Target, a chalcone isomerase domain-containing protein from Gammaproteobacteria: MKYIFLILTFLSTAALSIEWADEDCGQWNAYKGKVFSLDIGTSFHGRALFKLCKSETQNFISVLTTQSSRKDEVKEIVETTTRKHINISKEEYEKIFNLYEVALQYNTLDKSSGTDGSNWCIESQRSFTYTKACFWTPSYNSEERGLKGLNDLGSYLWEFANLSKNKEMRLY

Starting design, a 70-residue minibinder: MRYKVVDRDDEYEGGQTRIIIQDIDGEPSPLNILPDGMAVLETERLIFITPIPADMPDEEVEAYLSRVLR

Backbone model:
Amino acid sequence: MKYIFLILTFLSTAALSIEWADEDCGQWNAYKGKVFSLDIGTSFHGRALFKLCKSETQNFISVLTTQSSRKDEVKEIVETTTRKHINISKEEYEKIFNLYEVALQYNTLDKSSGTDGSNWCIESQRSFTYTKACFWTPSYNSEERGLKGLNDLGSYLWEFANLSKNKEMRLY
Amino acid sequence: MRYKVVDRDDEYEGGQTRIIIQDIDGEPSPLNILPDGMAVLETERLIFITPIPADMPDEEVEAYLSRVLR
Repeated sequence: MKYIFLILTFLSTAALSIEWADEDCGQWNAYKGKVFSLDIGTSFHGRALFKLCKSETQNFISVLTTQSSRKDEVKEIVETTTRKHINISKEEYEKIFNLYEVALQYNTLDKSSGTDGSNWCIESQRSFTYTKACFWTPSYNSEERGLKGLNDLGSYLWEFANLSKNKEMRLY
Repeated sequence: MRYKVVDRDDEYEGGQTRIIIQDIDGEPSPLNILPDGMAVLETERLIFITPIPADMPDEEVEAYLSRVLR
């Protein structure tokens, strides 16, 4: 990073905390913040944004779900958004983190696409390196496409958050 | 190595260095190094932003990308 003069002029930790702030996971540094996000948008059965949040005192999964419904028989569409944080143990954190590491082995040369299905985007920040990769319906032919790890992570998180209990929330 | 540098323009727009990265199994893609040393690679599936100084030798760029991208 080429901000060494900024560090000398500020003489504070505020400049370091400004680089990465997340609405759910808070400020990022080497010990805390957003580890990854996984955004799963289905064509017809809801959207879920998962974040793995590391903190000094309590790790958690942030889950933001979005569903669309018609208010009545007219064309007005209403989006309903639900946000929750699920506290996780150190053991649960390690399980999810291991799934995430395998998910990062996704095949960036995958070219599958379609008009229906789902769109999954995984986003991660490690030190000063940012990646975001998006794939069409990773559950379809996941192993042949090199997306099995990504599919396993998303499937695990969907069930971990109990999203399948809502019939309008289906993973594909 | 998975990635090879096949072209370099140190006087690209806005004070950038533009490197063309050939994926051995894919199509060539631009890696744009901004004046502050942050590099941006964007392909169809991927946005990748990482520190790469403009004066990093091509061989080191290749080794780095081959290690951190699959």

The site comprises a target strand, T129 to F135, the preceding F128, and a loop, Y106 to S113. Binder strand 5 pairs with the target strand through I47 and I49, while binder R45 reaches the loop. Below, residues numbered above 100 are the target's, and the rest are the binder's unless stated otherwise. All structures and binding effects are computed predictions, not experimental measurements. Each candidate derives from the parent, the best design so far.

Candidate 1 is D23V+P35E+I49M. D23 rests against L109, P35 has no stable contact, and I49 makes packing and backbone contacts with Y130. The combination is predicted to be severely damaging. No reliable pose emerges, so the cause cannot be located.

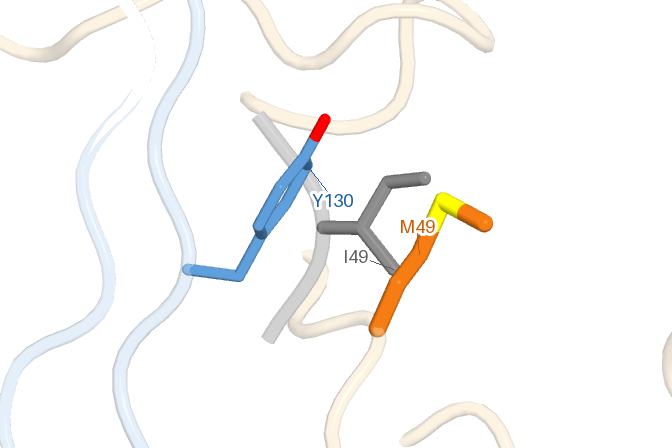
I49M beside target Y130, with the old side chain gray, the new one orange and the target blue. In every panel, a dashed line is a polar contact in that particular model; a bond that most other predictions lack is treated as absent in the text.

Candidate 2, Y3Q+D23E+L46K, alters three strands, where Y3 grazes T108, D23 meets L109 and L46 lies against T108. It is a far poorer predicted binder. Its placement is uncertain, but a charge at 46 may suit the surface around T108 poorly.

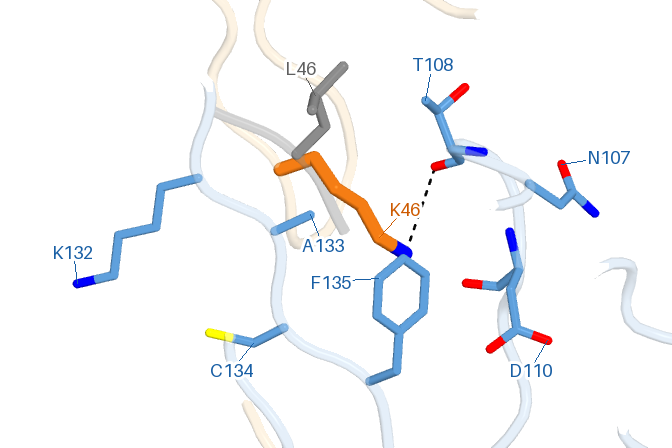
L46K among target residues including T108, K132 and A133.

In candidate 3, M38A+L46Q+F48I, the original residues touch F128 (lightly), T108, and T129 and T131, respectively. The mutations are predicted to be tolerated, without gain, and are not kept. The pose shifts: A38 loses contact and I48 only skims the strand, while Q46 hydrogen-bonds to Y106 and packs against Y106, T108 and A133. Gains and losses may cancel.

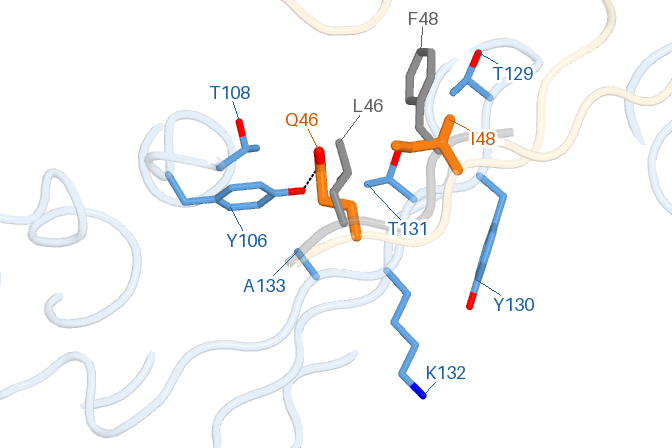
L46Q+F48I with target Y106, T108 and T129 to A133.

Candidate 4 is R45L+I49Q. Besides packing against the loop, R45 forms a salt bridge with D110 and hydrogen-bonds to the backbone of D110, K111 and S112; I49 lies on Y130. The pair is expected to reduce affinity. Q49 preserves the Y130 contacts, whereas L45 packs nearby and keeps its backbone bond to C134 but cannot hydrogen-bond to the loop, the likelier cause.

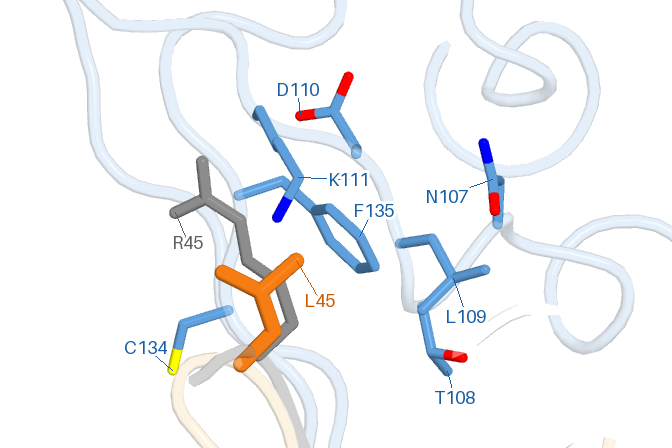
R45L with target N107 to K111, C134 and F135.

Candidate 5, R2L+I47T, replaces a loop arginine that brushes L109 and a strand isoleucine that contacts Y130 and pairs with K132. The calculation favors it, and it becomes the parent. L2 and Y3 now pack against L109, T47 retains the old contacts, and D23 and D25 gain salt bridges to K111, although R45 loses its bond to the D110 backbone. Leucine plausibly suits the nonpolar L109 better, but neither mutation is tested alone.

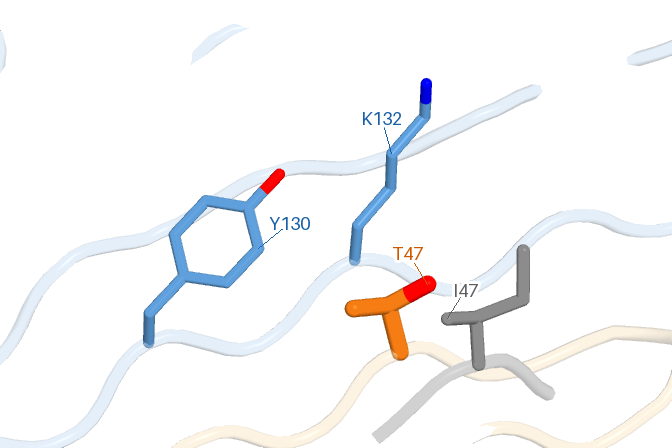
I47T beside target Y130 and K132.

Candidate 6 is D25G+P51L+R70T. D25 pairs with K111, P51 sits against F128, and the terminal R70 skims Y106 to T108. These mutations are predicted to weaken binding greatly. L51 still meets F128, but T70 disengages, and the D25 salt bridge and some packing by Y3, L46 and L69 disappear, suggesting a looser hold on the loop.

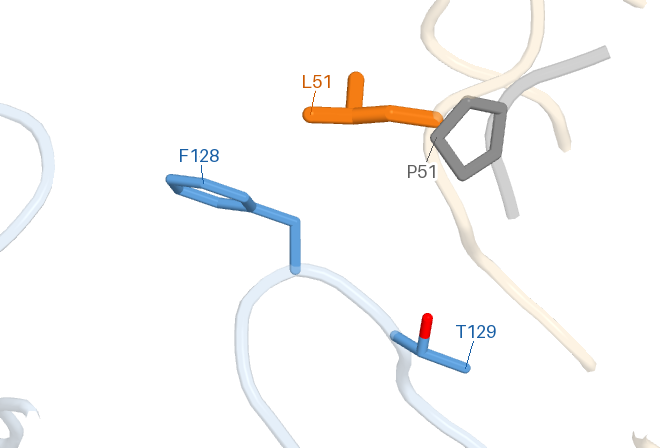
P51L beside target F128 and T129.

In candidate 7, E44S+F48L+L69Y, E44 has no lasting contact, F48 covers T129 and T131, and L69 in the tail engages T108. The set is predicted to be advantageous and is carried forward. S44 grazes K111, L48 only brushes the strand, and Y69 packs against T131. E27 gains a salt bridge to K111, and R45 regains the D110 backbone. Better engagement of the loop may outweigh lighter packing by strand 5.

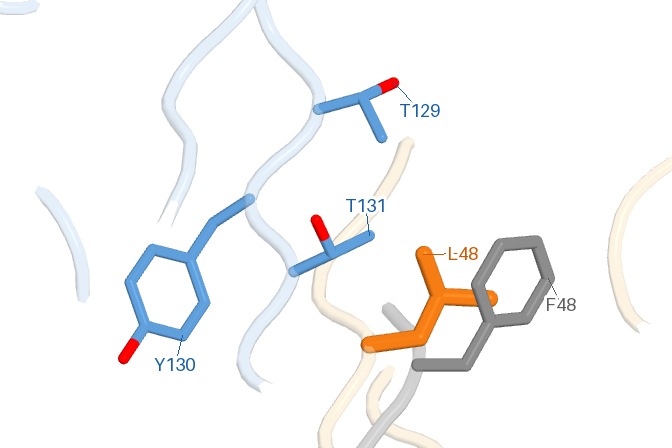
F48L opposite target T129, Y130 and T131.

Candidate 8 is Y3I+L48V+I49Y. Y3 now hydrogen-bonds to T108 and lies against L109, L48 skims the strand, and I49 holds Y130. The calculation strongly disfavors it. V48 meets T131 and Y49 keeps Y130, but I3 loses contact, and L2, D23 and I24 each give up a loop interaction, which probably explains the decline.

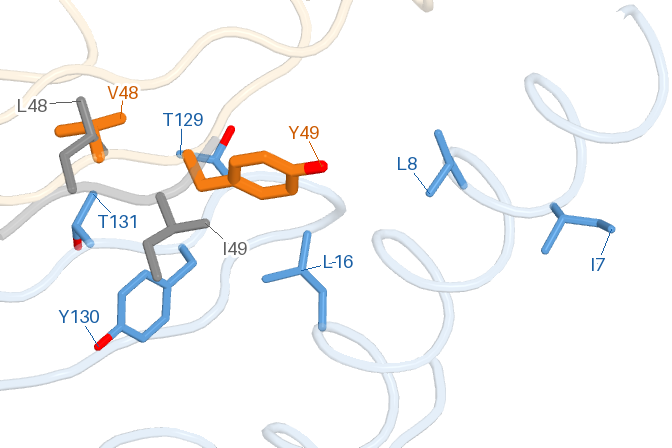
L48V+I49Y with target I7, L8, L16 and T129 to T131.

Candidate 9, L2V+D23Y+S44Q, changes two residues that pack against L109, of which D23 also pairs with K111, and a serine grazing K111. Affinity is expected to fall sharply. In a shifted pose, V2 scarcely reaches L109, Y23 keeps its packing but has no charge for K111, and Q44 stays peripheral. Y3 and E27 also lose contacts, again implicating the loop.

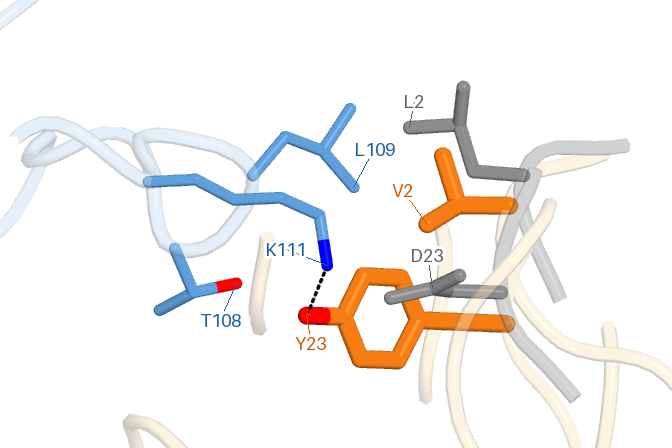
L2V+D23Y near target T108, L109 and K111.

Candidate 10 is R45Y+L46D+R70F. R45 bonds to the loop backbone, L46 lies against T108 and T131, and the R70 backbone bonds to T108 and L109. The result is a much poorer predicted binder, with no dependable pose. Losing the arginine's hydrogen bonds and placing a charge at 46 could both contribute.

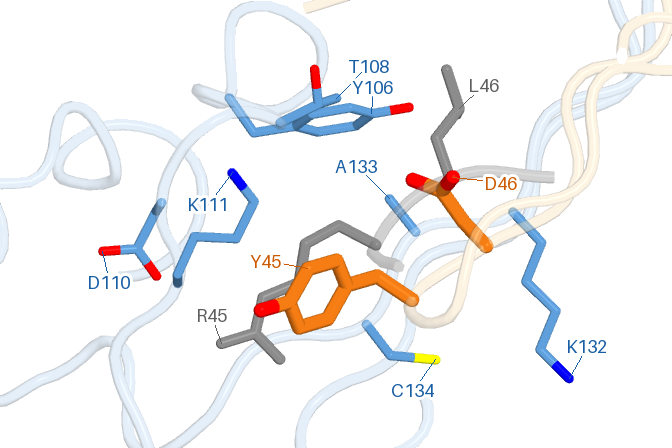
R45Y+L46D laid onto the parent's pose, near target T108, D110, K111 and C134.

In candidate 11, Y3F+D25S+R70L, Y3 and R70 both contact T108 and L109, and D25 pairs with K111. The trio is predicted to be highly damaging. F3 and S25 make no stable contact, and L70 merely grazes L104. Loss of the tyrosine hydroxyl and the aspartate charge may help release the loop.

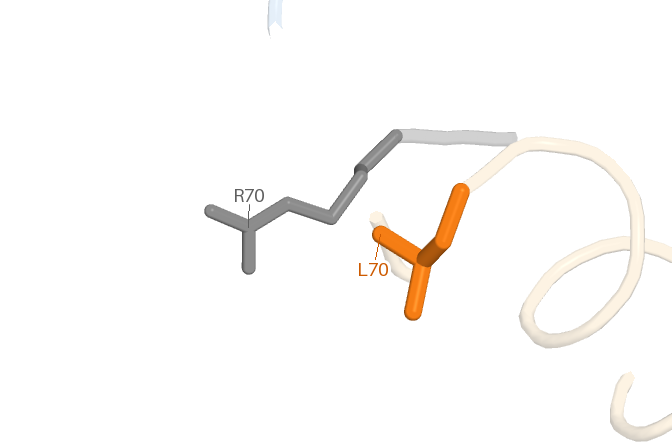
R70L, with the parent laid onto the new pose and no target residue close enough to draw.

Candidate 12, E27Y+R45W+I49E, replaces a salt-bridge partner of K111, the loop-binding arginine and the isoleucine on Y130. It is predicted to weaken binding severely. The complex cannot be modelled with confidence, though tryptophan is unlikely to reproduce arginine's spread of hydrogen bonds.

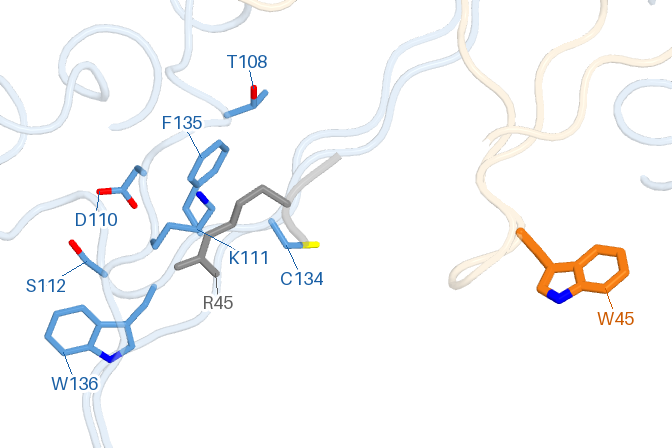
R45W laid onto the parent's pose, near target D110 to S112 and C134 to W136.

Candidate 13 is I24S+P28E. I24, in a loop, packs against L109, while P28 in strand 3 has no steady partner. The calculation is indifferent, and the parent stands. S24 retains only slight contact and E28 makes none, so the packing at 24 appears dispensable.

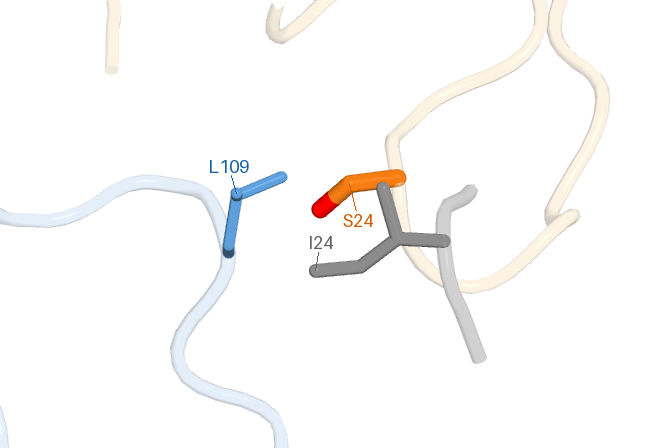
I24S beside target L109.

Candidate 14, R45Q+T47I+L48F, alters the loop-binding arginine and restores two starting residues, where T47 pairs with K132 and L48 skims T129 to T131. It is expected to reduce affinity greatly. Without a trustworthy pose, the effect of the shorter, neutral Q45 cannot be separated from that of the reversions.

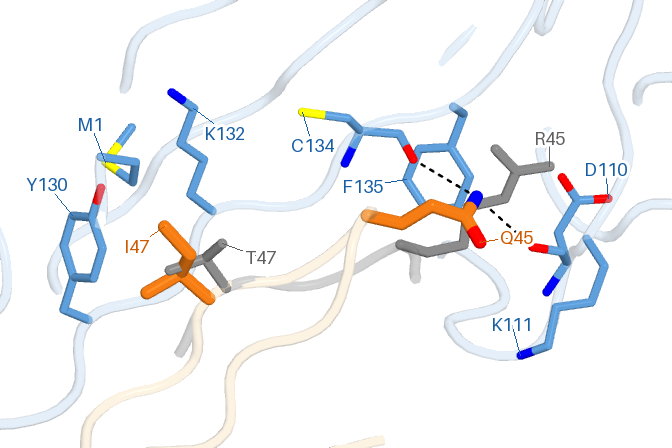
R45Q+T47I with target residues including D110, K111, Y130 and K132.

Candidate 15 is D36L+L46Q+L48F. D36 lies in a loop without stable contact, L46 meets T108 and T131, and L48 brushes the strand. It is heavily disfavored by the calculation. No convincing pose is found, and because Q46 and F48 were each accommodated earlier, their effects may depend on context.

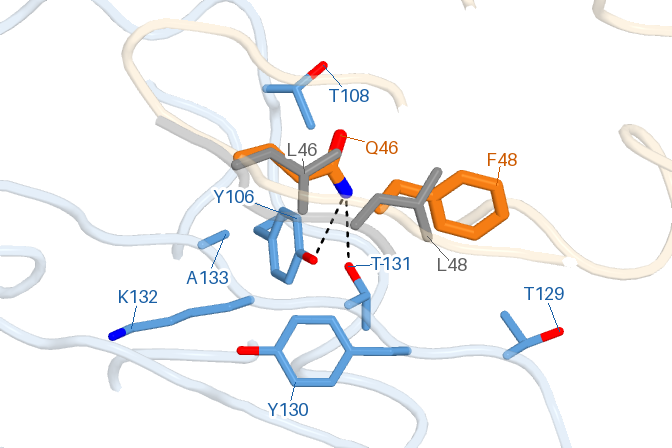
L46Q+L48F with target Y106, T108 and T129 to A133.

In candidate 16, L34F+L46Q+T47I, L34 has no persistent contact, L46 touches T108 and T131, and T47 pairs with K132. Predicted binding is far weaker. F34 remains uninvolved, Q46 again bonds to Y106 and I47 keeps the pairing, but L2 and Y3 lose their loop contacts, suggesting an indirect effect.

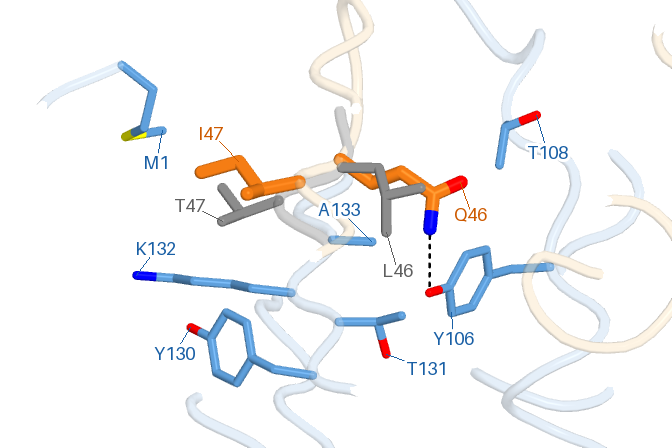
L46Q+T47I with target residues including Y106, T108 and K132.

Candidate 17, P28E+D58N+V68S, changes one residue in strand 3 and two in the helix, none in steady contact with the target. It is expected to enhance affinity and becomes the parent. The new residues also lack stable contacts, and R70 loses its backbone bond to L109, so the contacts do not explain the gain.

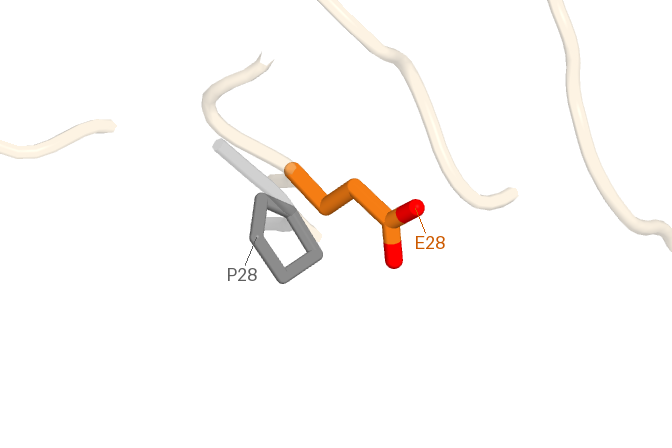
P28E, with no target residue close enough to draw.

The best design is candidate 17, a far better predicted binder than the start, with a confidently modelled interface. It carries R2L+P28E+E44S+I47T+F48L+D58N+V68S+L69Y.

Its sequence: MLYKVVDRDDEYEGGQTRIIIQDIDGEESPLNILPDGMAVLETSRLTLITPIPADMPNEEVEAYLSRSYR

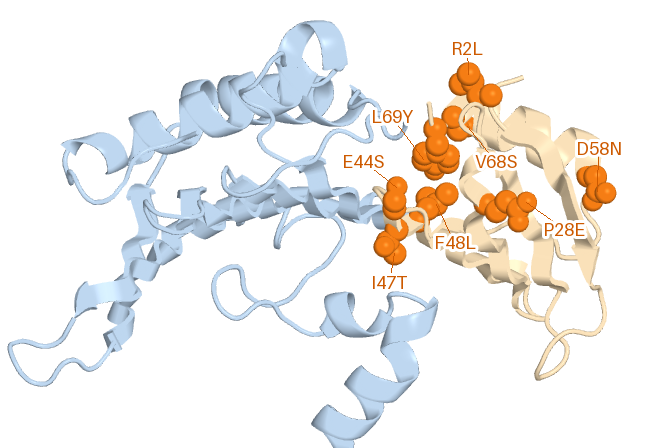
The whole final complex, with the target pale blue, the binder pale orange and side chains that differ from the start as orange spheres.

The predictions favor a binder that pairs with the target strand while gripping the adjacent loop. Along the strand, positions 45, 47 and 49 supply backbone hydrogen bonds, T50 bonds to T129, and the nonpolar L46, I49 and P51 cover T131, Y130 and F128. At the loop, the preferred arrangement has arginine at 45 bonding to the backbone, acidic residues at 23, 25 and 27 around K111, leucine at 2 and tyrosine at 3 near L109, and the backbone of residue 70 bonding to T108. Position 24 appears permissive. Because mutations always come in groups, individual preferences remain inferences, but the calculations argue against replacing R45 or Y3, removing the acids around K111, placing a charge at 46, or reverting T47 and L48.